A surface that mixes opposite charges with small nonpolar patches is an awkward one to bind. On this site, glutamates and arginines lie among prolines and a valine, spread over loops and strand segments. A binder has to cover the nonpolar groups without stranding a charge or a backbone polar group away from water.

The target is an MDMPI C-terminal domain-containing protein from Streptomyces: MHRYDAEAARGGTPSPIAPDFAVDGIDELLRGFHARSRSRLRSEEPRVLRVRAVDAGPDAVWTVRLSAEPPVTVRTAEGPAEAELSGPADRLYLALWNRTEVPRVTGDASLAALWRERAGI

The starting binder is a nanobody: QVQLVESGGGLVQAGGSLRLSCAASGFTFGIVAMRWYRQAPGKEREWVAAIFVGDGATYYADSVKGRFTISRDNAKNTVYLQMNSLKPEDTAVYYCNVNAWINEENSRRYWGQGTQVTVSA

Co-folded model of the target and the binder:
């Protein structure tokens, strides 16, 4: 987010964020920021959300356990999920910061709406 | 194909106990949340308890905390709800649930047939 905004502020079309860099940003957002008590991302009943960067290899996938507690995120594609937020890593990164629309939402759309409403930084 | 079969409901006096079972099949018993819901006559179905069957983490609605215990037996693909100190307000049909994204086209909420619990004053 910050680097993308800084590049845009220099008065040009932003450079694409490298997939590895975007994946690191997604990981820090999901497993760092949203794992803390400051995150507002909560679901009274437990829910399972998957996040997948489709252009960054098979390991660029996160499974987010939502509950009344801070989310717990594991880097895995295993098991069922109720919804998936997916797309190219750079676009997905911006979408998870609520700067753009999520490139693709599959499954229960209410989880994408929950993200939009509660995952603001 | 996902199947959920509840059992163990019945009639019990207030202050009594019941143990519900939910036998599950047709999905990988891993990083998934299995849930109990209940529906009283004239009311919406409400969430009661959940368990992440992989690590055993449990969650409860406020109305049942301290009285109900959800547990699992992964060898039997079965989830249990031990209900103690039952009150007339606990009278409902109890449903077992898993929400699963089986493939890109099918994000499904799977329910059992339900089991009636009746708590007499």
């Amino acid at each position: 987010m910050h680097r993308y905004d800084a590049e845009a502020a220099r008065g040009g079309t932003p450079s694409p964020i490298a997939p590895d860099f975007a994946v690191d940003g997604i990981d820090e957002l999901l497993r760092g920021f949203h794992a803390r008590s400051r995150s507002r991302l909560r679901s009274e009943e437990p829910r399972v959300l998957r996040v997948r960067a489709v252009d960054a290899g098979p390991d660029a996938v996160w499974t987010v356990r939502l509950s009344a507690e801070p989310p717990v995120t594991v880097r895995t594609a295993e098991g069922p999920a109720e919804a998936e937020l997916s797309g190219p890593a750079d676009r997905l990164y911006l979408a998870l910061w609520n700067r753009t629309e999520v490139p693709r939402v599959t499954g229960d759309a209410s989880l994408a709406a929950l993200w939009r409403e509660r995952a603001g930084i | 194909q996902v199947q959920l079969v509840e059992s163990g409901g019945g009639l019990v006096q207030a202050g009594g106990s019941l143990r519900l079972s939910c036998a599950a099949s047709g999905f990988t018993f891993g990083i998934v949340a299995m849930r109990w819901y209940r529906q009283a006559p004239g009311k919406e179905r409400e969430w009661v308890a959940a368990i992440f069957v992989g690590d055993g983490a449990t969650y409860y609605a406020d109305s049942v905390k301290g009285r109900f215990t959800i547990s699992r037996d992964n060898a039997k693909n079965t989830v249990y709800l031990q209900m103690n100190s039952l009150k007339p307000e606990d009278t409902a049909v109890y449903y077992c649930n898993v929400n699963a994204w089986i493939n890109e086209e099918n994000s499904r909420r799977y329910w059992g047939q339900g089991t009636q619990v009746t708590v007499s004053a």

All structures and binding outcomes here are computed predictions, with no assay behind them. Numbering runs sequentially along each chain rather than following an antibody scheme. Substitutions are always in the binder, and each step is compared with the incumbent, the best design so far.

## Step 1: G54E and S107G

Binder G54, in CDR2, has no steady contact. S107, in CDR3, hydrogen-bonds to the backbone of target E82 and packs on the target's own G107. Together, G54E and S107G yield a binder predicted to grip more firmly, and it becomes the incumbent.

E54 joins binder D55 in pairing with target R65, while position 107 loses its contacts. The added salt bridge is a plausible cause, but neither substitution is tested alone.

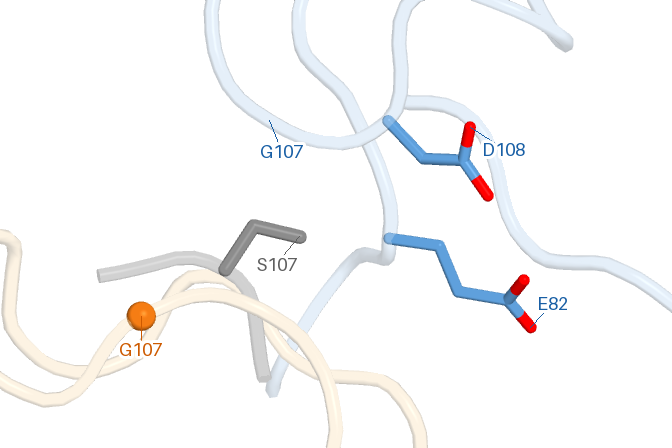
S107G near target E82, G107 and D108, with the old side chain gray, the new one orange and target residues blue. Here and below, any dashes link polar atoms that lie close in one sampled model; the text follows the consensus of the predictions, so the two can differ.

## Step 2: W101Y

W101, in CDR3, makes a backbone hydrogen bond with target A81 and packs on target T106 and G107. The W101Y mutant should bind more avidly, and is carried forward.

Tyrosine keeps the hydrogen bond and packs on target A81 and T106. A single ring may fit beside this loop more easily than the indole.

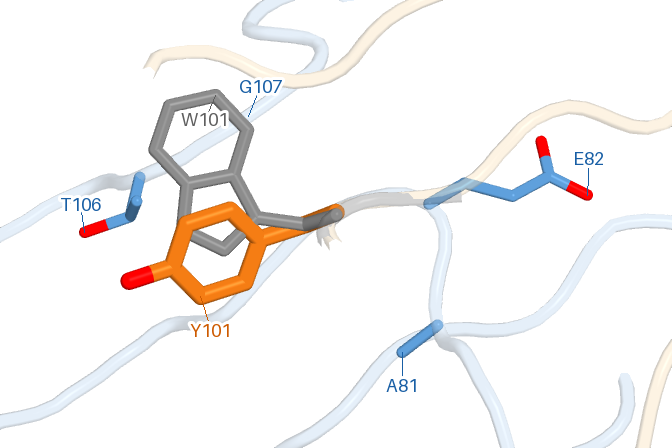
W101Y among target A81, E82, T106 and G107.

## Step 3: R109G

R109, in CDR3, lies close to the like charge of target R47. The predicted effect of R109G is weaker binding, so arginine stays.

Glycine makes no steady contact, and binder F52 loses target V48. Relieving repulsion apparently does not make up for deleting the side chain, perhaps because the loop becomes more flexible.

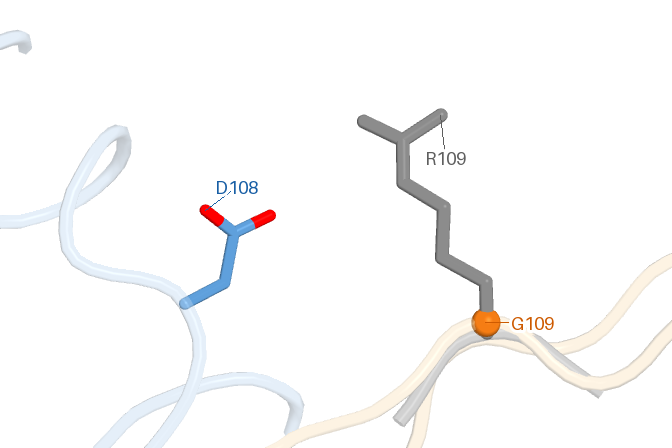
R109G beside target D108.

## Step 4: Y101F

Y101 holds the backbone of target A81 and packs on A81 and T106. Y101F is probably indistinguishable from the incumbent, which is retained.

Phenylalanine keeps the backbone bond and spreads over target A81 to E84, T106 and G107. The hydroxyl seems dispensable, and broader contact brings no predicted gain.

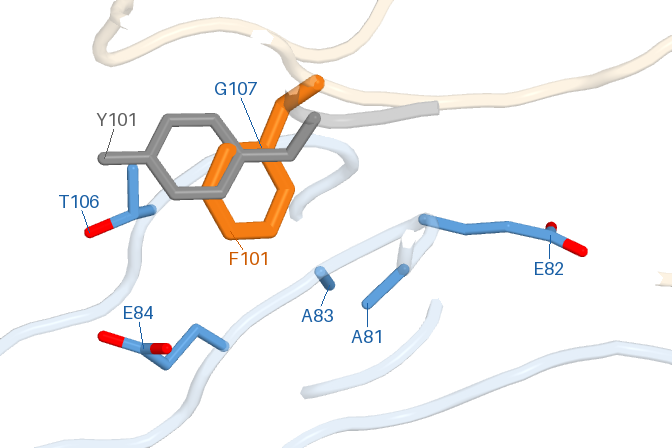
Y101F against target A81 to E84, T106 and G107.

## Step 5: E54G, Y59S and G107E

Binder E54 now only grazes target R65, and binder G107 brushes target E82, G107 and D108. Y59, in CDR2, packs on target P46, S67 and E69. E54G, Y59S and G107E yield a binder predicted to grip far less firmly, and it is dropped.

No reliable bound structure emerges. Losing the ring over the proline could be responsible, as could adding an acid near two target acids.

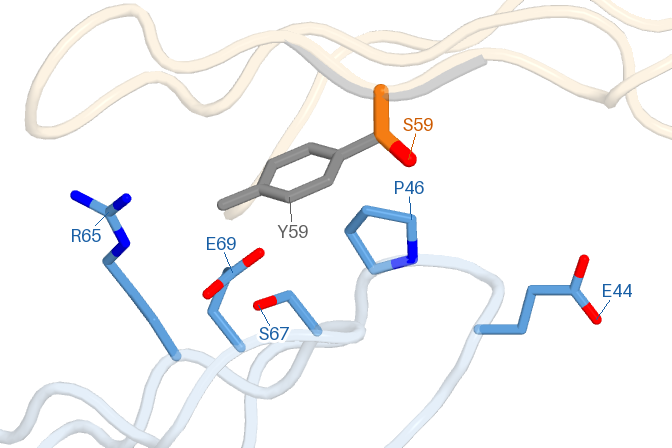
Y59S laid onto the earlier pose, near target P46, S67 and E69.

## Step 6: F52L

F52, in CDR2, packs on target P46, V48 and R65. The F52L mutant should bind much as the incumbent does, and is not adopted.

Leucine keeps target P46 and R65, while binder V32 picks up target V48. A nonpolar side chain may suffice here without being aromatic.

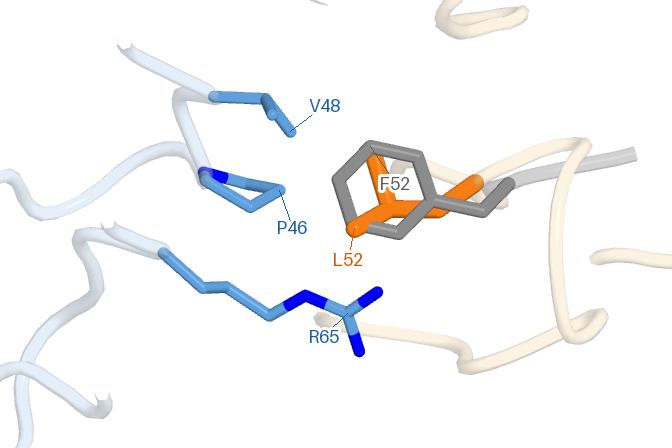
F52L with target P46, V48 and R65, the old binder laid onto the new pose.

## Step 7: I31V, F52R and A57L

I31, in CDR1, packs on target T63, R65 and V74. F52 covers the patch at target P46, and binder A57 just reaches R65. The expected effect of I31V, F52R and A57L is much weaker binding, so the incumbent stands.

The variant cannot be placed with confidence. An arginine facing target R65 across a nonpolar patch is a natural suspect, though the other changes may contribute.

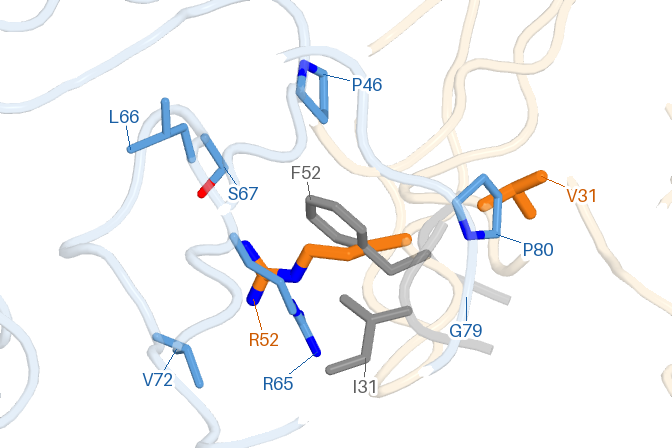
F52R and I31V laid onto the earlier pose, near target P46, R65 and P80.

## Step 8: F52I, Y59L and G107L

Binder F52 and Y59 both rest on target P46, and binder G107 sits lightly by target E82. The combination F52I, Y59L and G107L is probably far looser, and is set aside.

There is no dependable pose to inspect. Removing both rings from the proline may be too much, or leucine may crowd position 107.

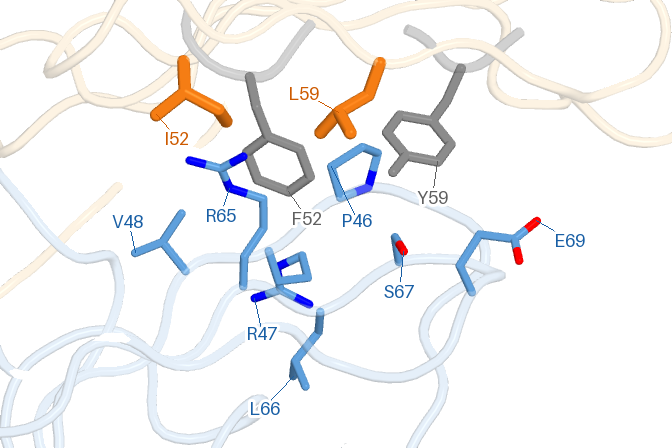
F52I and Y59L near target P46, V48, R65 and S67.

## Step 9: Y59L and G107A

Y59 lies across target P46, S67 and E69, while binder G107 makes only glancing contact. Y59L with G107A yields a binder predicted to grip far less firmly, and neither is kept.

The binding mode is again uncertain, even with F52 intact. Loss of the tyrosine is a plausible reason, but every variant at 59 also changes 107, so the two cannot be separated.

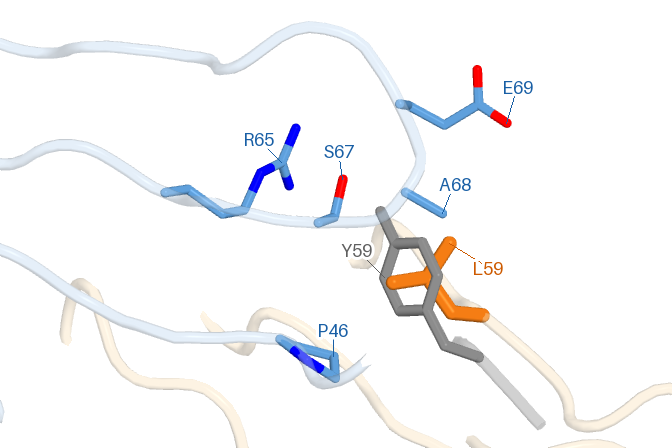
Y59L near target P46, S67 and E69.

## Step 10: N99F

N99, in CDR3, packs on target E82 alone. The N99F mutant should bind more avidly, and becomes the incumbent.

The ring spans target P80, A81 and E82. The pose shifts, bringing binder Y37 and W47 onto target E45 and E44, and moving I31 to target P80. Covering the nonpolar parts of this loop probably accounts for the gain.

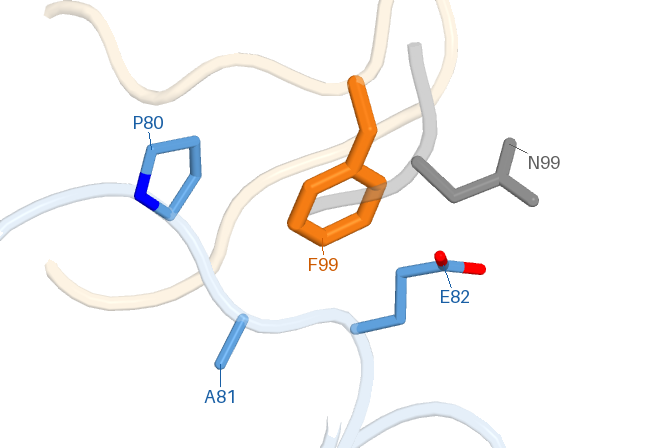
N99F against target P80, A81 and E82.

## Step 11: R35Y, F99Y and A100R

R35, in CDR1, forms salt bridges with target E45 and E82 and hydrogen-bonds to the P46 backbone. F99 covers target P80 to E82, and binder A100 skims P80. The computed effect of R35Y, F99Y and A100R is much weaker binding, and they are discarded.

In a shifted pose, Y35 hydrogen-bonds to target P46 and E82 but offers no charge. Y99 keeps only E82, R100 finds no partner, and binder Y101 loses its bond to target A81. Several losses probably add up.

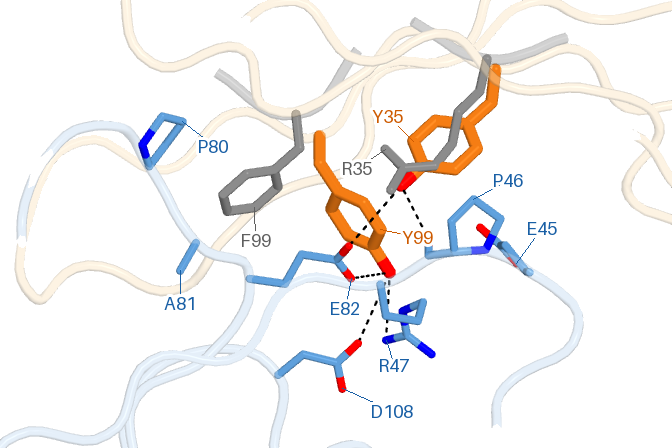
F99Y and R35Y near target E45, P46 and P80 to E82.

## Step 12: A50S

A50, in CDR2, packs on target P46. A50S is probably looser than the incumbent, so alanine stays.

The pose shifts, and both S50 and binder F52 leave the proline. A hydroxyl may suit this nonpolar contact less well in the present background.

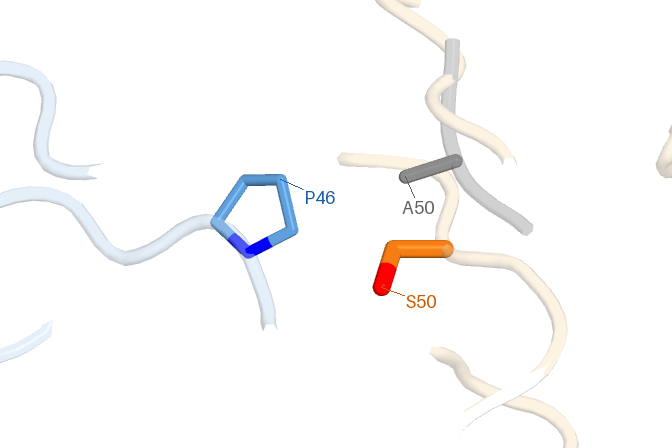
A50S beside target P46.

## Step 13: R35L

R35 bridges target E45 and E82 and reaches the P46 backbone. R35L yields a binder predicted to grip far less firmly, and is rejected.

No credible pose remains. Leucine can neither balance the acids nor donate a side-chain hydrogen bond, which suggests that the arginine anchors the two loops.

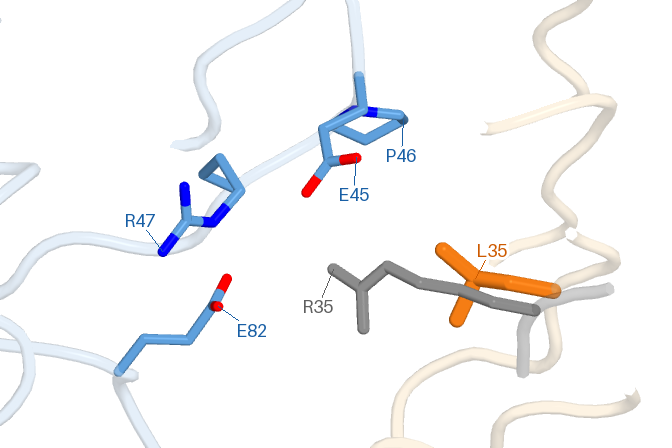
R35L near target E45, P46, R47 and E82.

## Step 14: F52H

F52 sits on target P46, V48 and R65. The F52H mutant should bind far less avidly, so phenylalanine stays.

The binder shifts, and histidine packs on target V48 and P80 and hydrogen-bonds to E82, abandoning P46 and R65. Since leucine is tolerated, polarity is a likelier problem than smaller size.

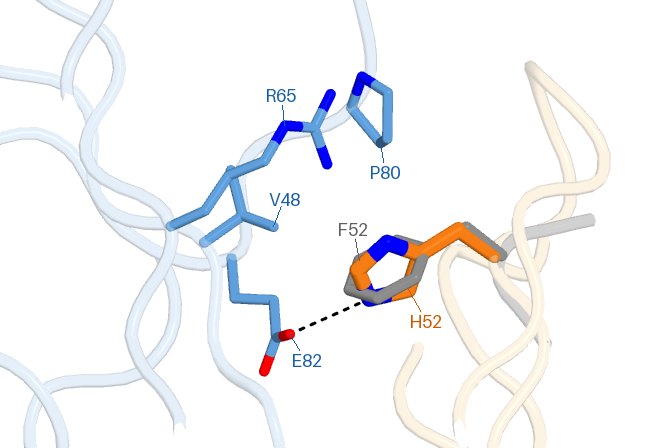
F52H with target V48, R65, P80 and E82, the old binder laid onto the new pose.

## Step 15: I31L, A50S and R109Y

Binder I31 packs on target G79 and P80, and A50 on target P46. R109 now pairs with target E45 and E82 but remains near R47. The predicted effect of I31L, A50S and R109Y is stronger binding, and all three are carried forward.

L31 keeps G79, and this time S50 stays on P46. Y109 hydrogen-bonds to target R47 and E82 and packs on E82. A neutral ring may relieve the repulsion while filling space that glycine leaves empty, though its effect is not isolated. The contrast with A50S alone shows that context matters.

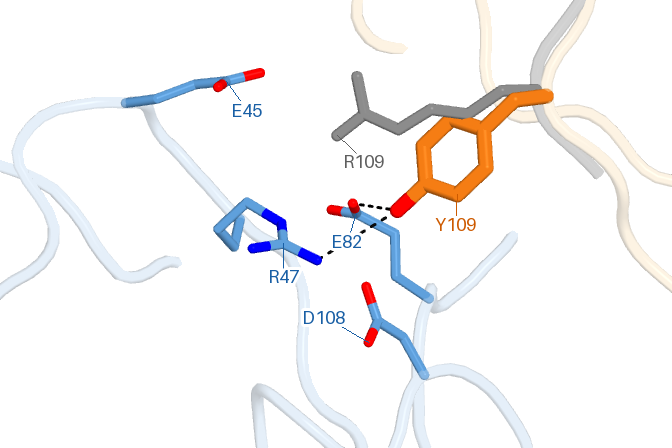
R109Y among target E45, R47, E82 and D108.

## Step 16: A100L

A100, in CDR3, has only slight contact with target P80. A100L is probably looser, and is not kept.

Leucine gains no steady contact, while binder V32 and F99 lose target P80. The extra bulk may displace its neighbors.

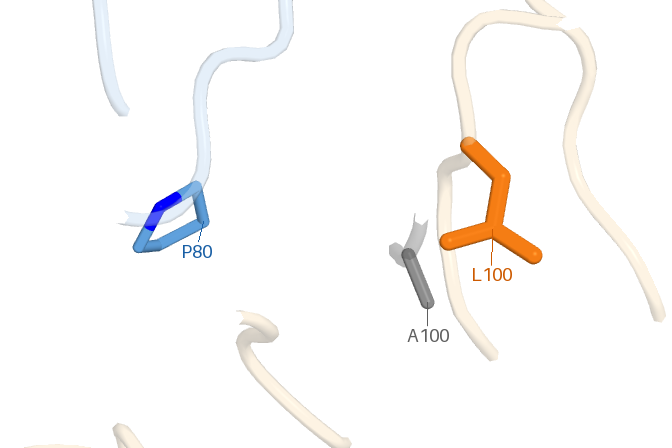
A100L beside target P80.

## Step 17: L31I, Y101W and N103D

L31 packs on target G79, Y101 packs on P80 and bonds to the A81 backbone, and binder N103 has no steady partner. L31I, Y101W and N103D yield a binder predicted to grip far less firmly, leaving the incumbent in place.

W101 keeps the backbone bond, but I31 and D103 make no lasting contact. The pose shifts, and binder S50, F52 and Y59 lose target P46, R65 and S67 respectively. This fits the earlier preference for a single ring at 101 without proving it the cause.

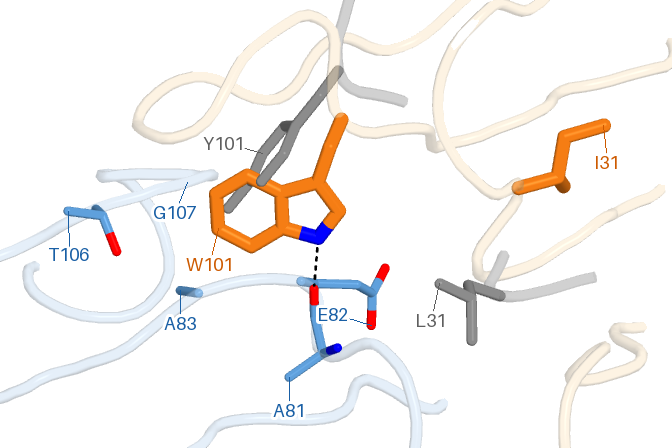
Y101W and L31I with target A81, A83, T106 and G107, the old binder laid onto the new pose.

## Step 18: F99K

F99 packs on target P80, A81 and E82. The F99K mutant should bind far less avidly, so phenylalanine remains.

No trustworthy pose is found. Lysine could in principle pair with E82, but it probably cannot replace the flat nonpolar face against the loop.

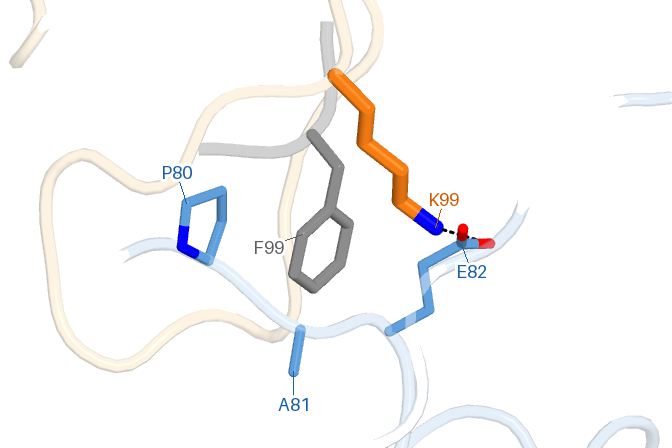
F99K near target P80, A81 and E82.

## What the target asks of a binder

The best design comes from step 15 and is predicted to bind far more strongly than the start, with a confidently modelled interface. It carries I31L, A50S, G54E, N99F, W101Y, S107G and R109Y: QVQLVESGGGLVQAGGSLRLSCAASGFTFGLVAMRWYRQAPGKEREWVASIFVEDGATYYADSVKGRFTISRDNAKNTVYLQMNSLKPEDTAVYYCNVFAYINEENGRYYWGQGTQVTVSA

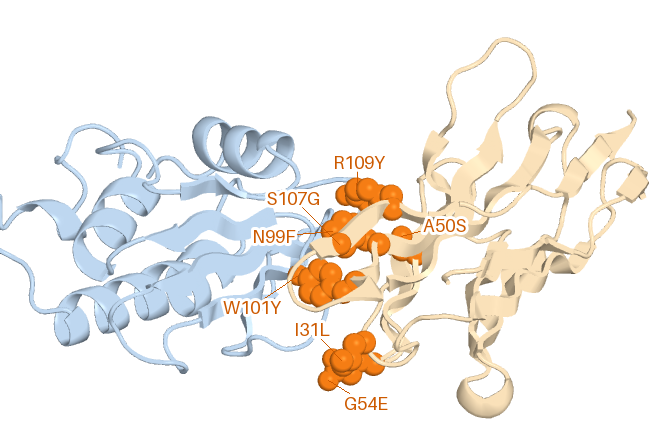
The final complex, with the target pale blue, the binder pale orange and the side chains that differ from the start as orange spheres.

The predictions favor nonpolar cover for both target prolines. Target P46 is met by binder W47, S50, F52 and Y59, with phenylalanine or leucine serving at 52. The loop from target P80 to E82 suits phenylalanine at binder 99, a small residue at 100, and tyrosine or phenylalanine at 101, bonded to the A81 backbone.

Around this packing, the modelled interface pairs binder R35 with target E82 and binder D55 with target R65. Binder Y37 hydrogen-bonds to target E45, and Y109 links target R47 and E82.

The predictions argue against removing the charge at binder 35, putting a polar ring at 52 or lysine at 99, adding bulk at 100, or reducing 109 to glycine. Y59 and G107 of the binder are best left alone, although the evidence concerns only their joint replacement.